Biochemist: The target is the copper chaperone PCu(A)C from Pseudomonadota: MIRALARPALLGAALLATGLAGCGEAPVLRVDHAYVRLSAVKGNPSAAYFTVHGGPAATRLLSVTSPFVVKSELHASMQHNGAAMMMPERAIDVPAKAELTFAPGGRHAMFYDVNESVKPGGRIPLVFTFADNSRIEVTAPVIAAGDSAPKE

The starting nanobody, numbered sequentially, is: QVQLVESGGGLVQAGGSLRLSCTASGRTSSLYAVAWFRQAPGKERDRVSAIYLKVGLTWYHDSVKGRFTISRDNAKNTVYLQMNSLKPEDTAVYYCAALKRLRGFGVESYDYWGQGTQVTVSS

Predicted starting complex, target first:
């Protein structure tokens, strides 16, 4: 007399796995680790670096602006015909829950004509505008061209 | 609700000085920035100067840089515009405006406006 195997134990494990999915904290669209590296050469663009954390839904970063910057552009590094190129972008996709780092050698915001009142060691207000009409204000430290990146 | 009241306008000779005041009342602790705008007859309203209270930075239009100074007195909820070396082209209605949240820096971004004060600079 041969009977069925011990299947009940496997079903219990499956139910436990599904119960854990609902306990995570909700993601919030936010920006941190922002800083601005001023150009060493007057007239040359400066750069802004930061990390974008995606919220519960996908969006797009449309712009990074400041009342102390005349013009800004988003740039990304892309492969084209086997070569790396920095290309201006109208918008950067931000997937839900993603972490998008804008760092030297990668994506960044180019800042043209930064106001003279913005000095190394000071701070600058930045506004991040997203496709979902979100606007995030961040106060970012400003560093000189040769300074180490801020740790925080 | 924030209310803004300007004062200190008037008639002055070229080369003279005036100090404008903008006194805020209501929920003023939430303000991000206060700015002075001006509008001459037949012209658009232009930003003259701004103070960004949360970051402690000041901004000046190139046409007034070196002549105008914006400052604040938090105890009186008042922002000042000291206008020195006045020129006939500085003649305008001057408006105080306040910004709750940094969304931009032009007229369309400011949430609260005063009634304006006339400044007339005679030659």
């Amino acid at each position: 007399m041969i009977r069925a195997l011990a299947r009940p134990a496997l079903l219990g494990a499956a139910l436990l796995a599904t119960g854990l999915a609902g306990c995570g904290e909700a993601p919030v669209l936010r920006v941190d680790h922002a800083y601005v590296r001023l150009s060493a050469v007057k007239g040359n663009p400066s750069a802004a670096y930061f990390t974008v954390h995606g919220g519960p839904a996908a969006t797009r970063l449309l712009s990074v602006t400041s009342p102390f910057v005349v013009k800004s552009e988003l740039h990304a590094s892309m492969q084209h015909n086997g070569a790396a190129m920095m290309m201006p972008e109208r918008a950067i996709d931000v997937p839900a829950k993603a972490e998008l780092t804008f760092a030297p050698g990668g994506r960044h915001a180019m800042f043209y004509d930064v106001n003279e009142s913005v000095k190394p060691g000071g701070r600058i207000p930045l506004v991040f505008t997203f496709a979902d009409n979100s606007r995030i204000e961040v106060t970012a430290p400003v560093i000189a061209a040769g300074d180490s990146a801020p740790k925080e | 609700q924030v209310q803004l009241v300007e004062s200190g306008g008037g008639l002055v000779q070229a080369g003279g000085s005036l100090r404008l005041s903008c006194t805020a009342s209501g929920r003023t602790s939430s303000l991000y920035a206060v700015a002075w705008f001006r509008q001459a007859p037949g012209k658009e309203r232009d930003r003259v100067s701004a103070i960004y209270l949360k970051v402690g930075l000041t901004w000046y239009h190139d046409s007034v840089k070196g002549r105008f100074t914006i400052s604040r007195d938090n105890a009186k909820n008042t922002v000042y515009l000291q206008m020195n070396s006045l020129k006939p082209e500085d003649t305008a209605v001057y408006y105080c405006a306040a910004l709750k949240r940094l969304r931009g820096f032009g007229v369309e971004s400011y949430d609260y406006w005063g009634q304006g004060t006339q400044v007339t600079v005679s030659s």

Structural biologist: All structures and binding effects here are computed, not measured.

Biochemist: What is the expected outcome of Y52->F/W59->L in the nanobody's CDR2?

Structural biologist: Y52 rests against target P67 and F68, and W59 against F68. Binding is likely improved, making this the baseline. F52 keeps both partners and L59 adds target P67 and N115, though binder V55 loses target T139. Trimmer, nonpolar side chains may suit this hydrophobic loop, but neither mutation can be credited alone.

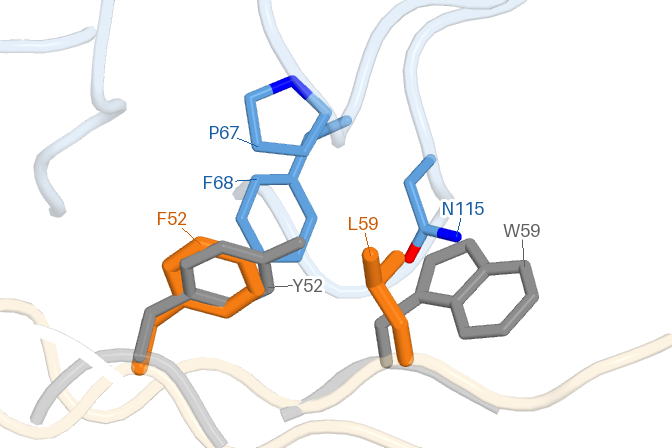
Y52->F/W59->L beside target P67, F68 and N115, with old side chains gray, new ones orange and target residues blue. Dashes in these pictures mark polar contacts in a single prediction; the description keeps to bonds found in a majority of the models.

Biochemist: F105, in CDR3, touches target T65, S66, P67 and V127. True or false: L59->W/F105->A boosts affinity.

Structural biologist: False; predicted affinity falls sharply, and no reliable pose emerges. The starting design docks with W59, so I suspect alanine is too short to cover P67, though the mutations aren't separated.

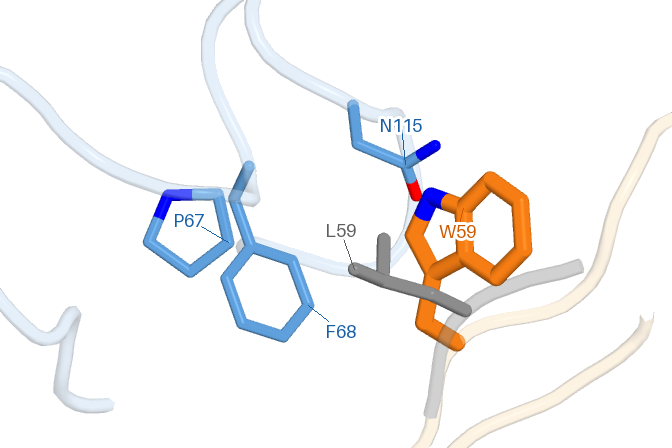
L59->W beside target P67, F68 and N115.

Biochemist: Does Y32->R/L57->E lose affinity?

Structural biologist: Y32, in CDR1, hydrogen-bonds to target E137, while L57, in CDR2, lies against target F68 and S117. Yes, the predicted loss is large, with no dependable placement. Arginine could in principle pair with E137, but burying glutamate beside F68 may be costly.

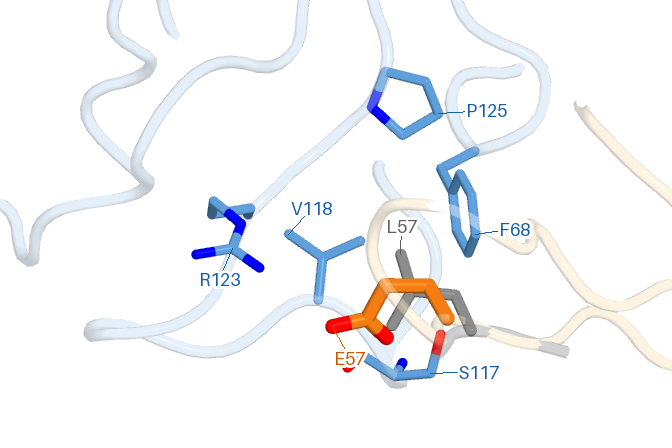
L57->E near target F68, S117 and P125.

Biochemist: Would L59->M, replacing the leucine against target P67, F68 and N115, hold more firmly?

Structural biologist: No, less firmly, the model suggests. Methionine keeps P67 and F68 but loses N115, and a new salt bridge from binder K65 to target E116 doesn't compensate. Leucine's branched shape probably fits better than a flexible chain.

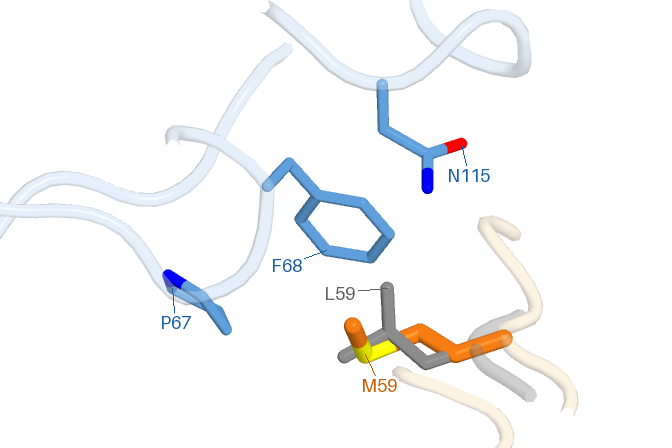
L59->M beside target P67, F68 and N115.

Biochemist: How should L57->I/F105->L compare with the baseline?

Structural biologist: These alter the contacts with target F68 and S117, and with the patch around target P67. Binding is likely much impaired, and the docking is uncertain. Both replacements are hydrophobic, so shape seems to matter at one or both positions.

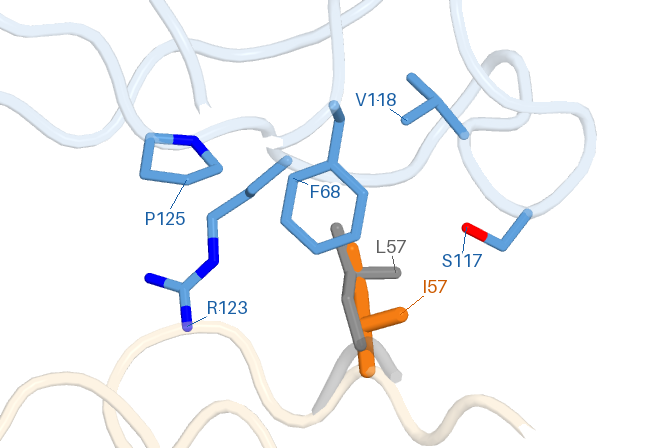
L57->I near target F68, S117 and V118.

Biochemist: True or false: L57->Q/L102->Y/F105->S raises affinity.

Structural biologist: Besides those same two positions, this changes CDR3's L102, which sits on target P125, V127 and E137. False; computed affinity drops steeply, without a credible pose. Two hydrophobic contacts turn polar and a third grows bulkier, and any of these could be responsible.

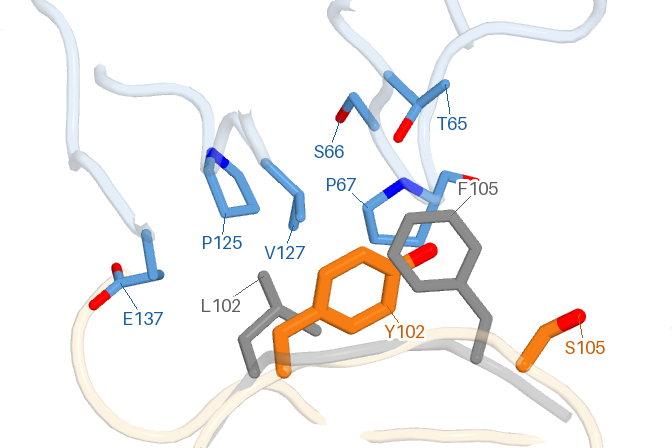
L102->Y/F105->S overlaid on the baseline pose, near target P67, V127 and E137.

Biochemist: Does L59->D, at the contact with target P67, F68 and N115, cost affinity?

Structural biologist: Yes, a great deal in the prediction, and no convincing complex forms. Aspartate probably gives up water beside the proline and phenyl rings without gaining a charged partner.

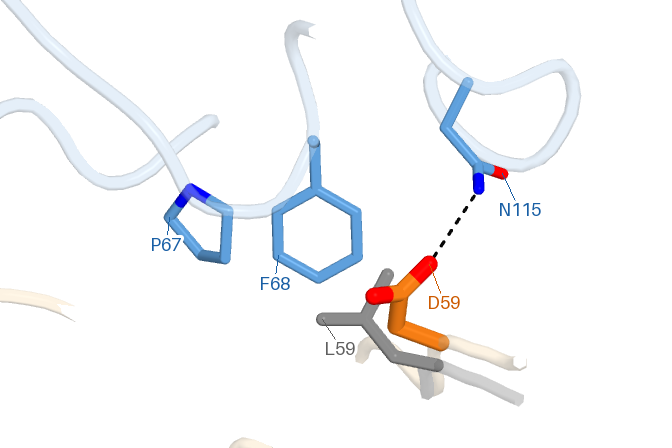
L59->D beside target P67, F68 and N115.

Biochemist: Would Y32->W/T58->H/V107->A give a firmer hold?

Structural biologist: Y32 bonds to target E137, T58 in CDR2 only grazes target F68, N115 and S117, and V107 in CDR3 has no consistent partner. Yes, a far firmer hold is predicted, and this becomes the baseline. W32 keeps the E137 hydrogen bond and spreads onto target P125 and T139. H58 makes a backbone hydrogen bond with S117, while A107 still has no steady contact. Binder V55 gains target R123, I124 and T139, although L59 loses P67 and L102 loses P125. The broader indole plausibly covers the strands better, but the three mutations share the credit.

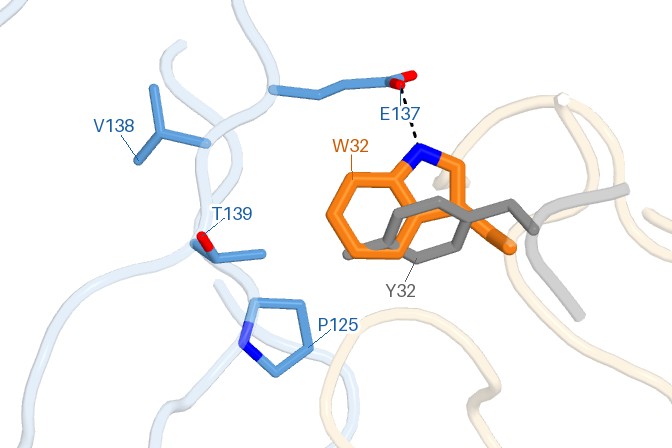
Y32->W beside target P125, E137 and T139.

Biochemist: What is expected of V55->T/L102->F?

Structural biologist: V55, in CDR2, nestles against target R123, I124, P125 and T139. L102 touches target V127 and E137, with a backbone hydrogen bond to the latter. Binding is likely far weaker, with no trustworthy pose. Threonine may bring an unsatisfied hydroxyl into the contact, or phenylalanine may crowd the strands.

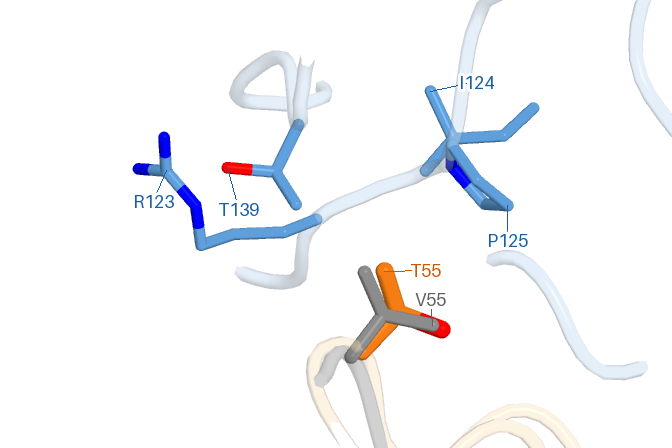
V55->T overlaid on the baseline pose, near target R123, I124, P125 and T139.

Biochemist: L59 now touches just target F68. True or false: L59->V increases affinity.

Structural biologist: False; modelled affinity goes down. Valine still meets F68, so the contacts don't explain the loss, though a shorter side chain may cover the ring less well.

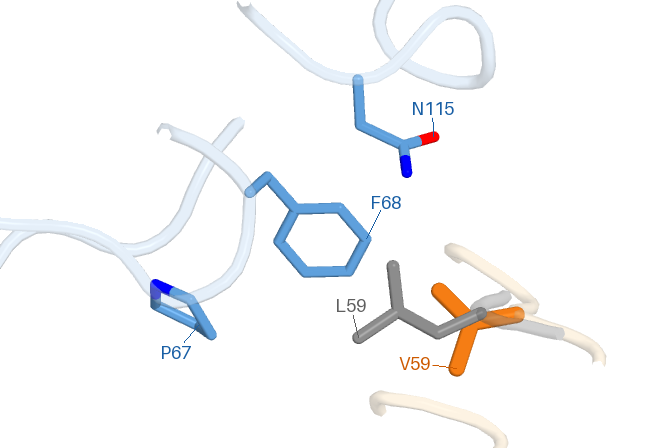
L59->V beside target P67, F68 and N115.

Biochemist: Does L102->D/R103->N give up affinity?

Structural biologist: L102 lies on target V127 and E137, and its neighbor R103 brushes target R135. Yes, a heavy loss is predicted, and the placement is unresolved. Aspartate would remove nonpolar cover from V127 and could repel E137, though the asparagine may contribute too.

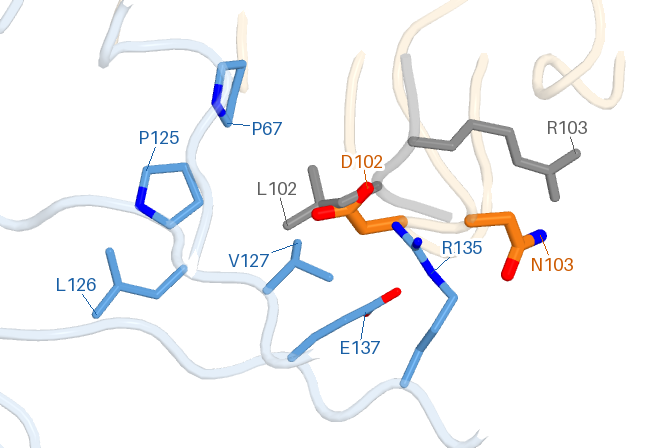
L102->D/R103->N near target V127, R135 and E137.

Biochemist: With L57->F, replacing another leucine on target F68, would the grip be firmer?

Structural biologist: No, the predicted grip is much weaker, with no well-defined pose. Two aromatic rings can pack well, but this site probably lacks room for the second.

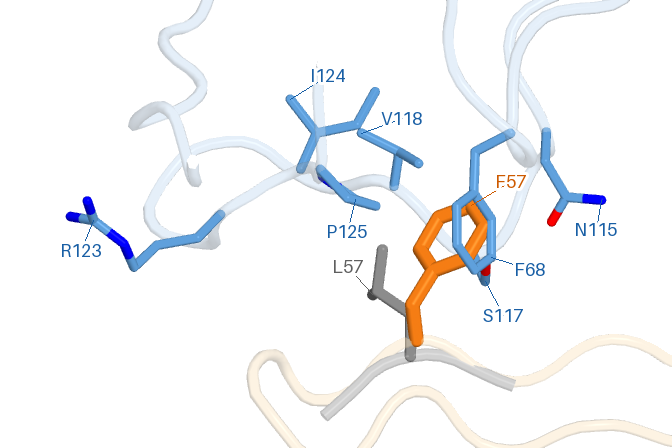
L57->F overlaid on the baseline pose, near target F68, S117 and P125.

Biochemist: What is the outlook for V55->Q/L57->E/L102->K?

Structural biologist: The original residues cover target R123 to P125 and T139, F68, and V127 and E137, respectively. Binding is likely severely impaired, and the model cannot settle on a complex. Lysine might pair with E137, but making three hydrophobic contacts polar probably costs much more.

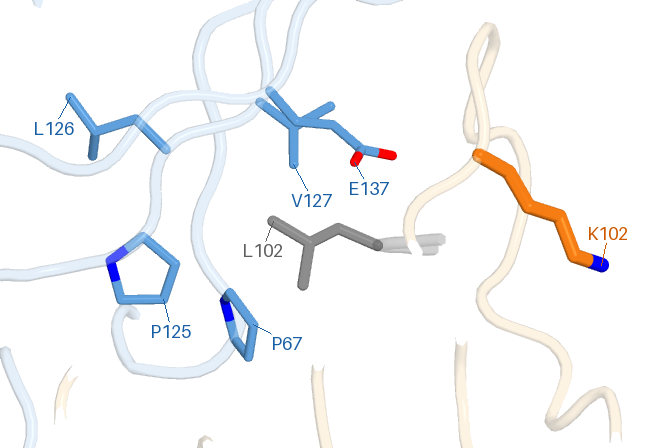
L102->K overlaid on the baseline pose, near target P125, V127 and E137.

Biochemist: F105 now rests only on target P67. True or false: F105->E improves affinity.

Structural biologist: True, predicted affinity goes up, and this is the new baseline. Glutamate still contacts P67, while a salt bridge between binder K65 and target E116 disappears, so the contacts don't account for the gain. Perhaps its methylenes cover the proline while the carboxylate stays in water.

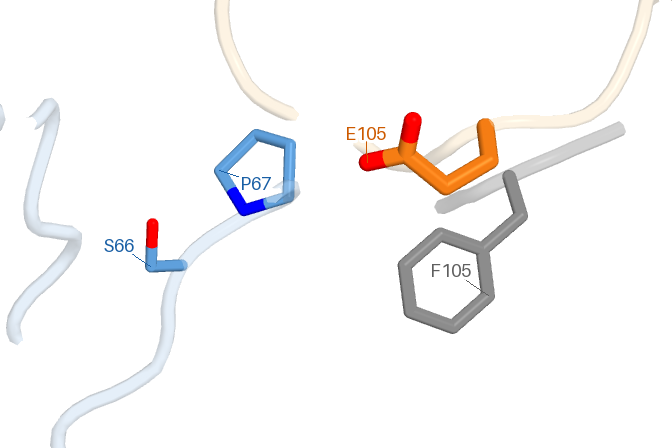
F105->E beside target S66 and P67.

Biochemist: Does W32->F/F52->L/L102->I lose affinity?

Structural biologist: W32 spans target P125, E137 and T139, F52 covers target P67 and F68, and L102 meets target V127 and E137. Yes, the computed loss is large, leaving no reliable pose. Phenylalanine cannot donate the side-chain hydrogen bond to E137, and the other two mutations reshape the packing, so the cause may be shared.

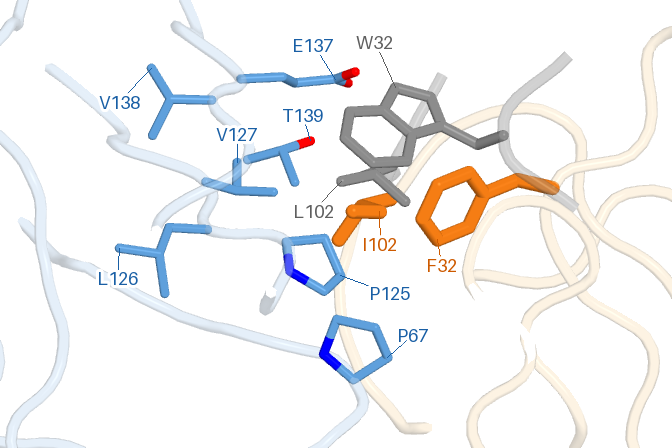
W32->F/L102->I near target P125, V127, E137 and T139.

Biochemist: Would L57->M/L59->A hold the target more firmly?

Structural biologist: Both leucines flank target F68, and L57 also reaches target S117. No, far less firmly by prediction, and the docking is doubtful. Alanine probably leaves F68 partly uncovered, and methionine may not reproduce leucine's fit.

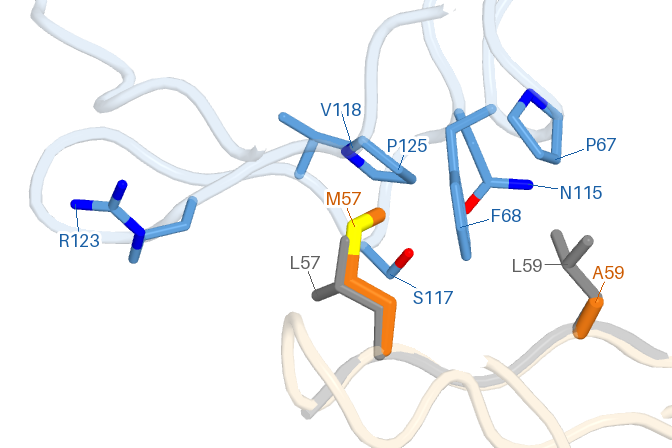
L57->M/L59->A overlaid on the baseline pose, near target P67, F68 and S117.

Biochemist: What should we expect from K54->R in CDR2?

Structural biologist: K54 makes only glancing contact with target T139. Binding is likely comparable, so the baseline stands. Arginine touches T139 just as lightly, while binder L59 picks up target N115. Exchanging positive side chains at the rim probably changes little.

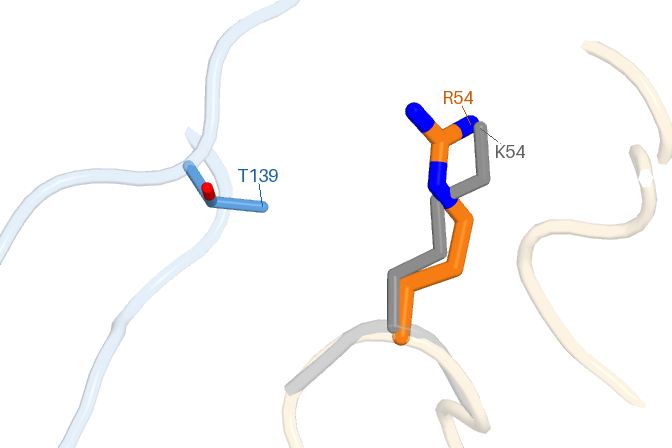
K54->R beside target T139.

Biochemist: Which design is best overall?

Structural biologist: The one carrying Y32->W/Y52->F/T58->H/W59->L/F105->E/V107->A, which has a confidently modelled interface and is predicted to bind far better than the start: QVQLVESGGGLVQAGGSLRLSCTASGRTSSLWAVAWFRQAPGKERDRVSAIFLKVGLHLYHDSVKGRFTISRDNAKNTVYLQMNSLKPEDTAVYYCAALKRLRGEGAESYDYWGQGTQVTVSS

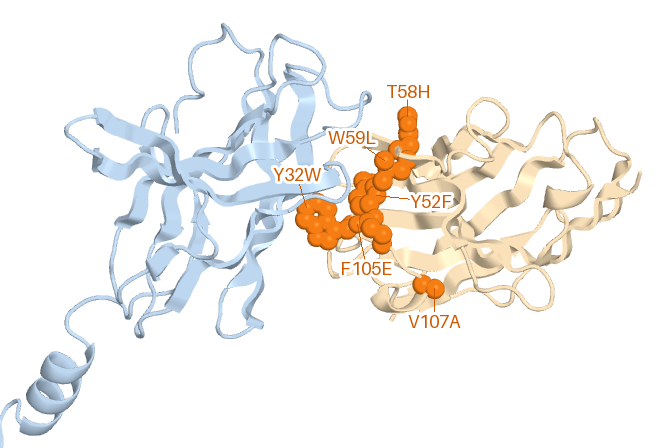
The final complex, with the target pale blue, the binder pale orange and side chains that differ from the start as orange spheres.

Biochemist: So what does this target want from a binder?

Structural biologist: The predictions favor closely fitted hydrophobic cover on two patches. On the target's P67 and F68 loop, they favor binder F52 with leucines at 57 and 59. Single mutations argue against phenylalanine at 57 and against methionine, valine and especially aspartate at 59.

On the target's strands, they favor a broad aromatic hydrogen-bond donor at binder 32, facing E137, a small nonpolar V55 against P125, and L102 against V127. That evidence is less direct, because those positions change only alongside others.

Toward the edge, glutamate is preferred to phenylalanine at binder 105, and 54 accepts lysine or arginine. The things to avoid are charged or polar replacements for the core aliphatic residues, and assuming that one hydrophobic shape can stand in for another.